Client: What is the target, and where does the antibody sit on it?

Consultant: It is HypC, a hydrogenase isoenzymes formation protein from Eubacteriales. The modelled site spans several strands and their neighbouring loops, mixing hydrophobic and charged side chains.

Client: Here is the target sequence: MCLAVPGKVLSLDGFKGVIEIGSMKREVFMHLIPDAKIGQYVLIHAGCAIETIDEEEAEKTLELIKELSDNEIC

And the starting antibody Fv: VH: QVQLQQSGPRLVRPSQTLSLTCAISGDSITASIAFWNWIRQSPSRGLEWLGYTLYHRKWRNDYAVSVKSRITVNPDTSRNQFTLQLNSVTPEDTALYYCARFDPDEGKEYWGQGTLVTVSS VL: QSALTQPASVSGSPGQSITISCTGTSSDIEVYDFISWYQQHPDKAPKVLLYYVNKRASGVSSRFSGSKSGNTASLTISGLQAEDQADYHCSSSASYELWVFGGGTKLTVL

Predicted structure:
């Protein structure tokens, strides 16, 4: 089971979105969060944004993932 | 290995409801975030996506604009299957119908064997 | 009418390379990489060849490659073989529908 990765919504277009993860960008499906807004933070799993989180939680989660960089990720 | 097995009638009269079933083996319909789709194919329109169901905390559905007023895709977790209901069919709904699981992140797709449905008197 | 435009047919000889085009809108093709290609033999379900523009699905030969430029995505088949004779479909995720498909291209190997 891969960890969900936090990111910030940069753009939205129907079922599609672009998410900023650290300094990288990833295209994901946004169908699970139909009310998402640009600038919101989301968790990404299996190519889909699965829930919103606040900015503080996103930063904490990303820092934890960086500490576990020696572990295998998805 | 995930497999999709289709069943349902092959002839439906105009104005009736087309009902097809897709039975899933090798994984649970709720085990992953995957699109469980119905797609049809005809010589005049090619491949057409019709709609999906998906489980994430609750069941989610969306449907193609062309059929949205007539279609329902229903999951059945107890039987590990999902169904297509298309109401008020006309001969224009004659097509080869597929169920399919799409995993968006991994490029994995699992397709049923197809069911040719003819709508005629 | 398909949301994505493909040529109705293409042909090639064994050993040659051929390219099949798929043209759509900026949203369907240019801006996002949710583009897939399918091979379909007679009486069979479609089989995904490429996803995310150019990533090969498991077990797919490196003879199949994908690219895009502007509003056009392309499937290239190199070293054409008789077994490549089939219908080929492109797909994308559109703003108004989760999946849209091209009209399909019949490839004939002569």
């Amino acid at each position: 089971m891969c960890l969900a990765v936090p990111g910030k919504v940069l753009s939205l277009d129907g079922f599609k979105g672009v998410i900023e993860i650290g300094s990288m960008k990833r295209e994901v499906f946004m169908h699970l969060i139909p009310d998402a807004k640009i600038g919101q933070y989301v968790l990404i799993h299996a190519g889909c944004a699965i829930e919103t989180i606040d900015e503080e939680e996103a930063e904490k989660t990303l820092e934890l993932i960086k500490e576990l960089s020696d572990n295998e990720i998805c | 290995q995930v497999q999709l097995q289709q069943s349902g009638p092959r002839l439906v009269r105009p104005s009736q409801t087309l009902s097809l079933t897709c039975a899933i083996s090798g994984d649970s319909i709720t085990a992953s975030i995957a699109f469980w789709n119905w797609i049809r194919q005809s010589p005049s329109r090619g491949l057409e996506w019709l709609g999906y169901t998906l489980y994430h905390r609750k069941w989610r559905n969306d449907y193609a604009v062309s059929v949205k007023s007539r279609i329902t895709v229903n999951p059945d977790t107890s039987r590990n299957q999902f169904t297509l209901q298309l109401n008020s069919v006309t001969p224009e709904d004659t097509a080869l119908y597929y169920c399919a699981r799409f995993d968006p992140d991994e490029g994995k797709e699992y397709w049923g064997q197809g069911t040719l449905v003819t709508v005629s008197s | 009418q398909s949301a994505l435009t493909q040529p109705a047919s293409v042909s090639g000889s064994p050993g040659q390379s051929i390219t099949i085009s798929c043209t759509g809108t900026s949203s369907d093709i240019e801006v996002y990489d949710f583009i897939s290609w399918y091979q379909q033999h007679p009486d069979k379900a479609p089989k995904v060849l490429l996803y995310y523009v150019n990533k090969r699905a498991s077990g797919v030969s490196s003879r199949f490659s994908g690219s895009k430029s502007g509003n056009t995505a392309s499937l290239t088949i190199s070293g054409l073989q008789a077994e490549d004779q089939a219908d080929y479909h492109c797909s994308s995720s559109a703003s108004y529908e989760l999946w849209v498909f091209g009209g399909g291209t019949k490839l004939t190997v002569l």

Consultant: Every structure here is a prediction, and every verdict on binding is computed from its interface rather than measured. Numbering runs sequentially along each chain.

Client: What happens on changing light serine 27 to glutamine?

Consultant: Predicted affinity falls sharply. In CDR-L1, the serine hydrogen bonds to target Asp13 and Lys16, with a backbone hydrogen bond to Lys16 as well. The glutamine variant cannot be placed reliably, so its contacts are unknown, but a longer side chain probably overshoots such close partners. The starting design remains the current lead.

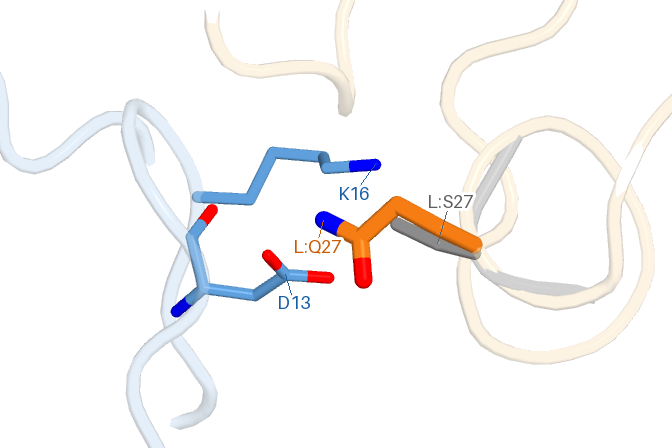
Light serine 27 to glutamine, overlaid on the earlier pose, with the old side chain gray, the new one orange, and target Asp13 and Lys16 blue. Only one of the repeated predictions is pictured each time, with dashes for its possible hydrogen bonds; the text follows the consensus of the predictions, so the two can differ.

Client: How about heavy aspartate 105 to glutamine?

Consultant: That is expected to be a much weaker binder. This CDR-H3 aspartate forms a salt bridge with target Arg26 and rests against Ala46 and Gly47. Glutamine is longer and uncharged, and either could matter, but no dependable pose emerges to show which.

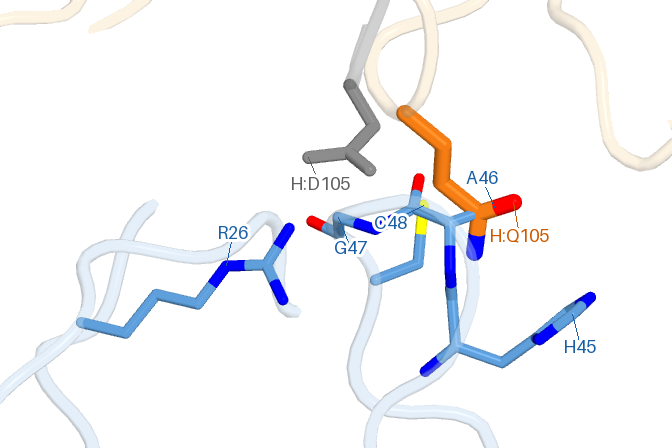
Heavy aspartate 105 to glutamine, overlaid on the earlier pose, near target Arg26, Ala46 and Gly47.

Client: And light tyrosine 32 to asparagine?

Consultant: Predicted affinity falls steeply. The tyrosine, in CDR-L1, lies across target Asp13, Lys16, Gly17 and Glu27. The variant's placement is uncertain, though a small polar amide seems unlikely to cover the surface that a broad ring does.

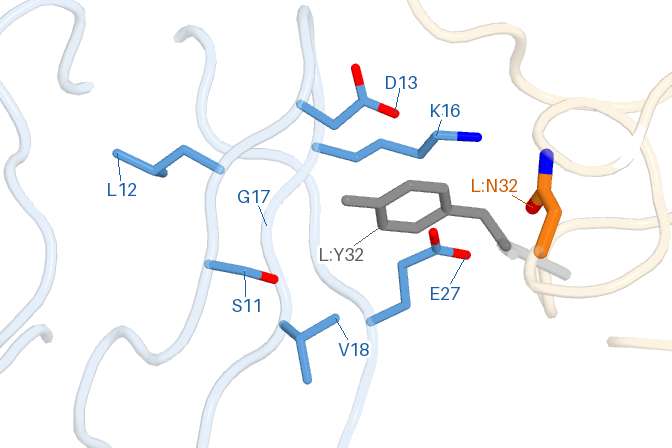
Light tyrosine 32 to asparagine, with target Asp13, Lys16, Gly17 and Glu27.

Client: What about light tyrosine 32 to phenylalanine?

Consultant: This is expected to be a much stronger binder, and it becomes the current lead. The ring keeps the tyrosine's contacts and adds target Val18, while heavy Phe102 gains contact with target Phe29. Only the hydroxyl is removed, which suggests that this spot suits a nonpolar ring. Burying a hydroxyl without a hydrogen bond partner is generally costly.

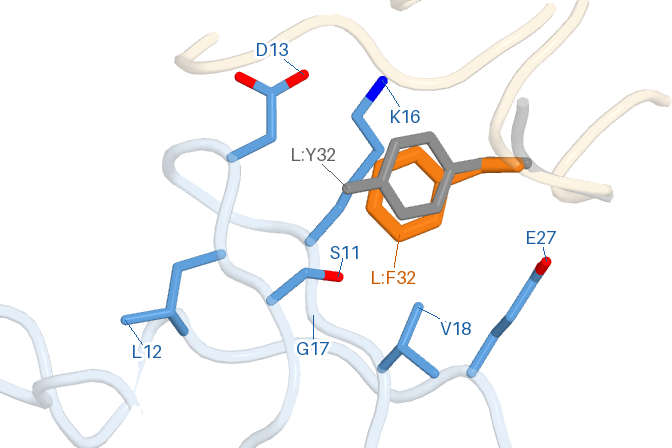
Light tyrosine 32 to phenylalanine, with target Asp13, Lys16, Gly17, Val18 and Glu27.

Client: The next step changes light tyrosine 96 to histidine. What follows?

Consultant: Predicted affinity holds about level, so the current lead keeps tyrosine. Its ring, in CDR-L3, sits against target Gly14 and Phe15, which histidine only grazes. Close packing here apparently contributes little.

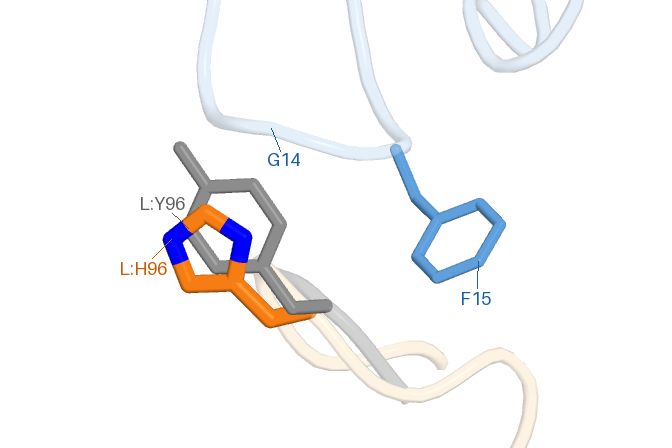
Light tyrosine 96 to histidine, beside target Gly14 and Phe15.

Client: What does light valine 31 to proline do?

Consultant: It brings a large fall in predicted affinity. The valine only brushes target Glu27, and proline brushes Asp13 and Glu27. Nearby, however, light Ser27 loses its hydrogen bonds to target Asp13 and Lys16, so proline's rigid backbone may distort CDR-L1. Heavy Phe102 also leaves target Phe29. New contacts, from heavy Ile33 to target His45 and light Ser93 to target Phe29, evidently do not compensate.

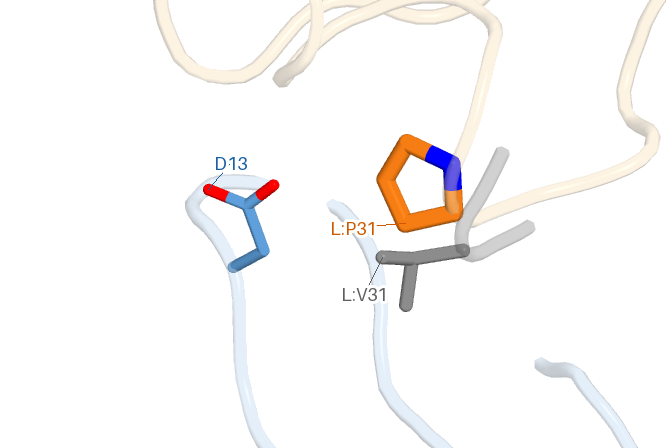
Light valine 31 to proline, near target Asp13.

Client: And heavy proline 104 to tryptophan?

Consultant: The variant is expected to be a far weaker binder. Either residue meets target Phe29 from CDR-H3, but the surroundings shift. Heavy His56 loses target Leu32, and heavy Phe102 loses target Phe29. Meanwhile heavy Ile33 reaches target His45, and target His31 gains a hydrogen bond from heavy Tyr52 and contact with light Leu98. The bulky indole, or the loss of proline's stiffness, may force a poorer overall fit.

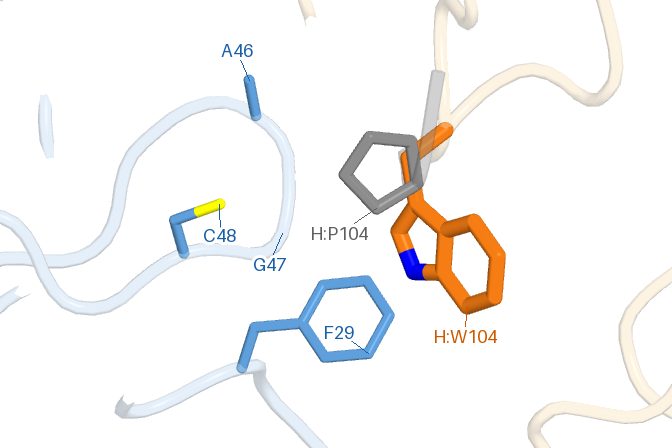
Heavy proline 104 to tryptophan, with target Phe29, Ala46, Gly47 and Cys48.

Client: How does light aspartate 28 to glutamine fare?

Consultant: Predicted affinity falls. Both residues, in CDR-L1, make only glancing contact with target Lys16, though aspartate's negative charge may attract that lysine from a distance. Elsewhere, heavy Phe102 loses target Phe29, while heavy Ile33 gains target His45 and light Leu98 gains target His31.

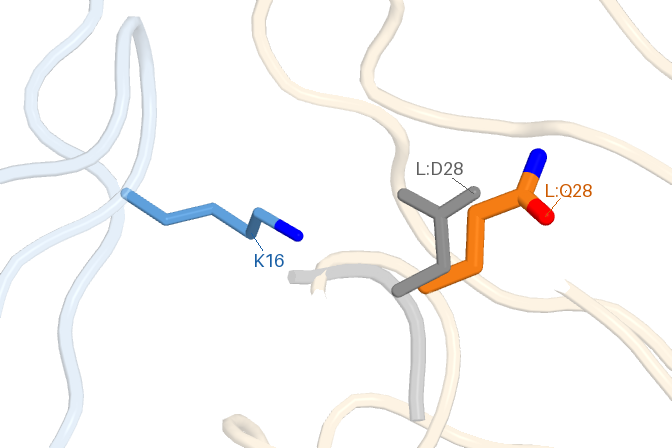
Light aspartate 28 to glutamine, near target Lys16.

Client: What about light serine 95 to glycine?

Consultant: A much weaker binder is expected. This CDR-L3 serine nestles against target Asp13 and hydrogen bonds to it, while its backbone bonds to that of target Phe15. Glycine keeps no stable contact, and light Ser27 also loses its bond to target Asp13. Removing the hydroxyl and loosening the backbone probably unravels this polar network.

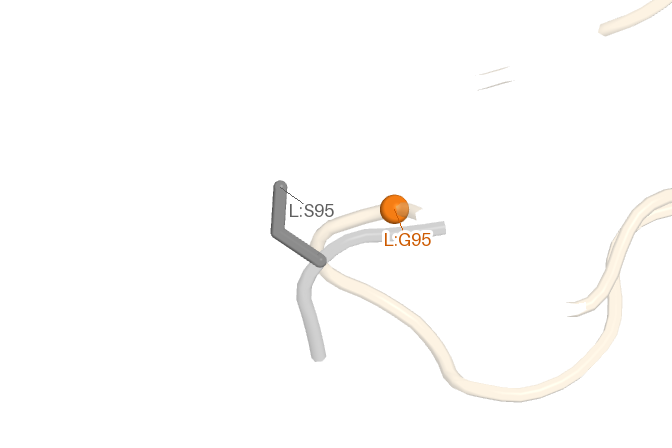
Light serine 95 to glycine, with the old binder overlaid on the new pose and no target residue close enough to draw.

Client: And light serine 95 to threonine?

Consultant: Predicted affinity falls, though less than with glycine. Threonine preserves the serine's contacts with target Asp13 and Phe15, which may limit the damage. Those contacts do not explain the fall, but heavy Phe102 loses target Phe29, so the extra methyl may nudge the fit. Serine stays.

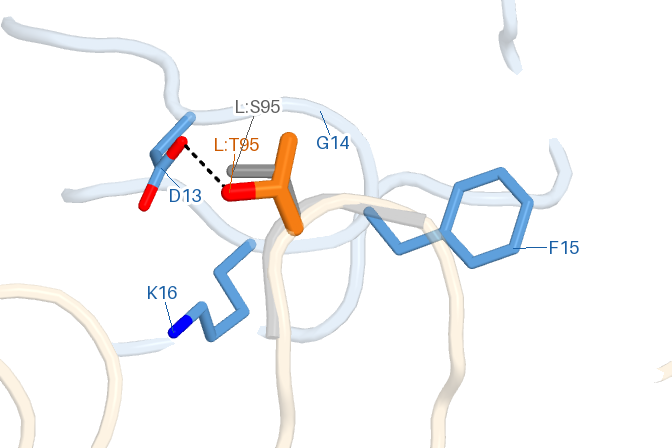
Light serine 95 to threonine, with target Asp13, Gly14, Phe15 and Lys16.

Client: What comes of heavy lysine 108 to leucine?

Consultant: Predicted affinity rises, and this replacement joins light Phe32 in the current lead. Neither residue at this CDR-H3 position makes lasting contact with the target. Elsewhere, heavy Asp62 loses target Phe15 and light Ser93 stops packing against target Lys16, so the contacts do not explain the gain. An indirect effect on loop shape or charge is possible.

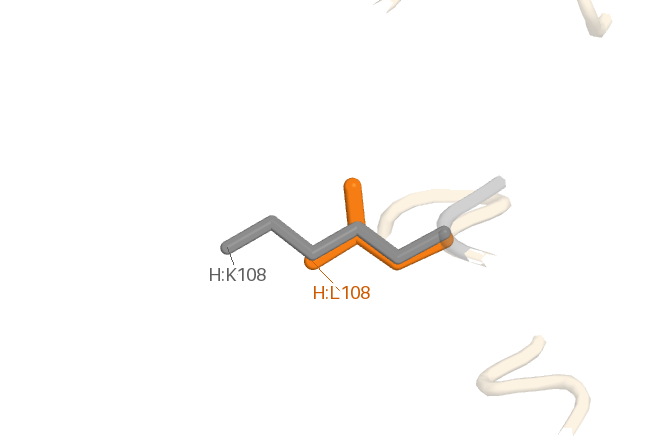
Heavy lysine 108 to leucine, with no target residue close enough to draw.

Client: On this current lead, what does heavy aspartate 105 to glutamine do?

Consultant: It is expected to give a weaker binder. Here the aspartate shows no salt bridge, but lies against target Ala46 with a hydrogen bond between their backbones. Glutamine touches target Ala46 and Gly47 without that bond. Heavy Tyr52, heavy Leu54 and light Tyr96 lose target His31, Leu32 and Phe15 respectively, although the contacts lost in the previous step return. Since glutamine does worse in both settings, aspartate's compact fit may matter beyond any pairing with target Arg26.

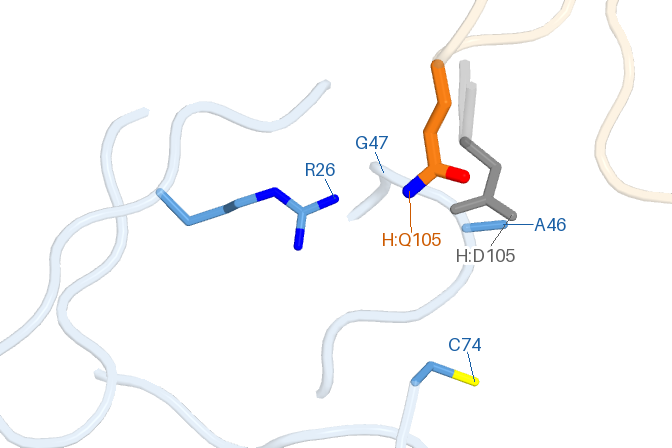
Heavy aspartate 105 to glutamine, with target Arg26, Ala46 and Gly47.

Client: How about light asparagine 54 to serine?

Consultant: Predicted affinity is essentially unchanged, and the replacement is not kept. Neither side chain engages the target steadily from this CDR-L2 position, which probably explains the tolerance.

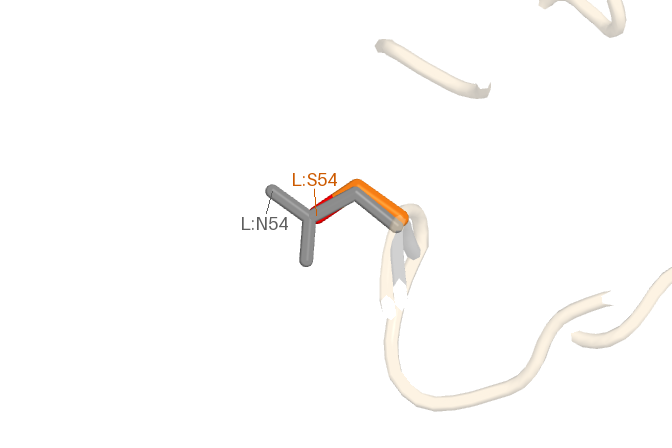
Light asparagine 54 to serine, with no target residue within drawing range.

Client: And heavy phenylalanine 35 to asparagine?

Consultant: Predicted affinity falls a long way. The CDR-H1 ring presses against target His31, whereas asparagine hydrogen bonds to it, apparently a poor trade for aromatic packing. Light Ser95 also loses its packing with target Asp13 and its backbone bond to Phe15, and light Tyr96 leaves target Gly14. Heavy Asp62 and light Leu98 pick up target Phe15, and light Ser93 packs against target Lys16, without making up the loss.

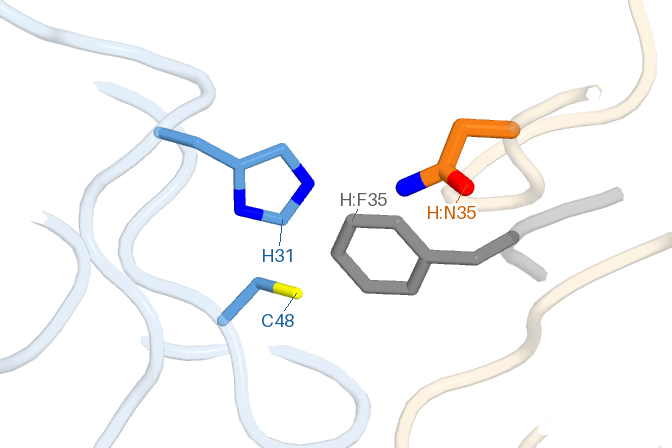
Heavy phenylalanine 35 to asparagine, with target His31 and Cys48.

Client: What happens with light glutamate 30 to glycine?

Consultant: The variant is expected to bind about as well, and the current lead stands. Neither residue holds a contact with the target, so this side chain seems dispensable despite its sensitive CDR-L1 neighbours.

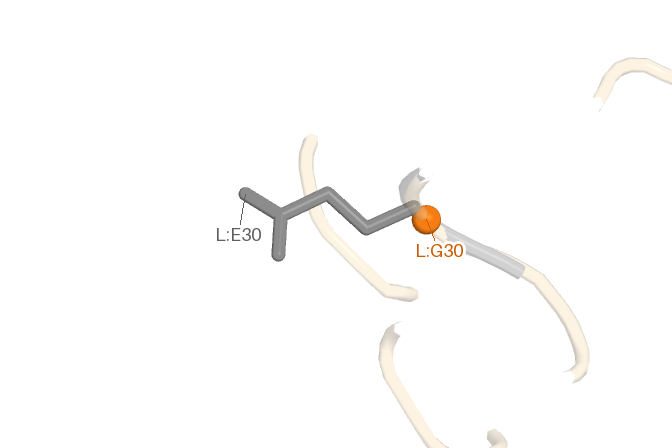
Light glutamate 30 to glycine, with no target residue near enough to show.

Client: What about heavy arginine 57 to lysine?

Consultant: Predicted affinity barely moves, so arginine stays. Both residues form a salt bridge from CDR-H2 to target Glu51, suggesting that either positive group serves.

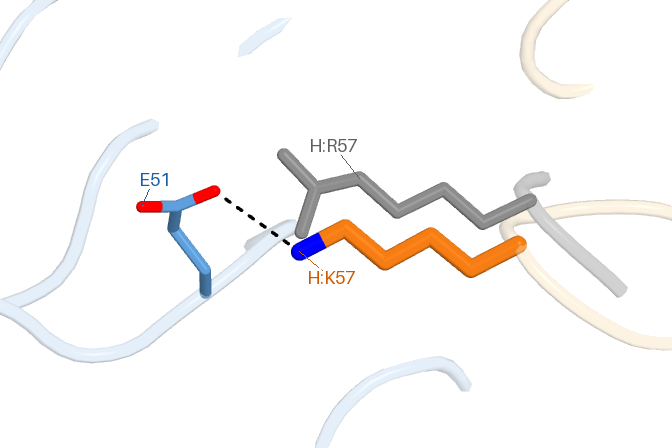
Heavy arginine 57 to lysine, beside target Glu51.

Client: Which design comes out best overall?

Consultant: The one combining light tyrosine 32 to phenylalanine with heavy lysine 108 to leucine. It is expected to be a much stronger binder than the start, and its interface is predicted with confidence. Its sequence is: VH: QVQLQQSGPRLVRPSQTLSLTCAISGDSITASIAFWNWIRQSPSRGLEWLGYTLYHRKWRNDYAVSVKSRITVNPDTSRNQFTLQLNSVTPEDTALYYCARFDPDEGLEYWGQGTLVTVSS VL: QSALTQPASVSGSPGQSITISCTGTSSDIEVFDFISWYQQHPDKAPKVLLYYVNKRASGVSSRFSGSKSGNTASLTISGLQAEDQADYHCSSSASYELWVFGGGTKLTVL

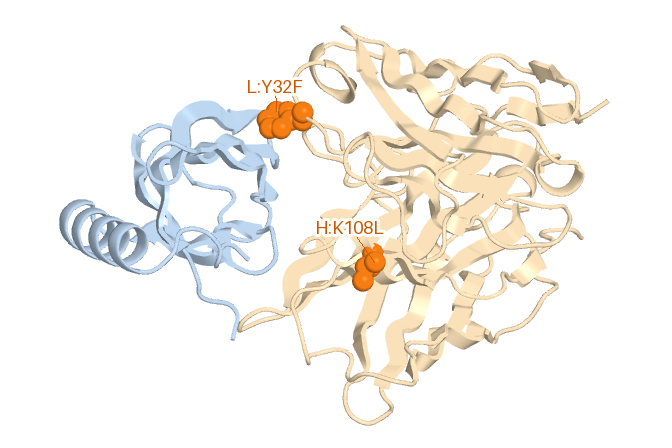
The whole final complex, with the target pale blue, the binder pale orange, and light Phe32 and heavy Leu108 as orange spheres.

Client: So what does this target want from a binder?

Consultant: The predictions favor a nonpolar aromatic ring at light 32, spanning target Asp13, Lys16, Gly17, Val18 and Glu27, and another at heavy 35 against target His31. They favor small hydrogen bonding serines at light 27 and 95 for target Asp13, Phe15 and Lys16, with aspartate nearby at light 28. In CDR-H3, they prefer proline at heavy 104 against target Phe29, aspartate at heavy 105 beside target Ala46, and leucine over lysine at heavy 108, away from direct contact.

Heavy Phe102, light Phe34 and light Leu98 also surround target Phe29 in the model, though no replacement tests them. Either arginine or lysine suits heavy 57, and light 30, 54 and 96 tolerate the replacements tried. The predictions argue against swapping the key rings for small amides, lengthening light Ser27, or putting glutamine in place of either aspartate. They also disfavor proline at light 31, tryptophan at heavy 104, and glycine or threonine at light 95.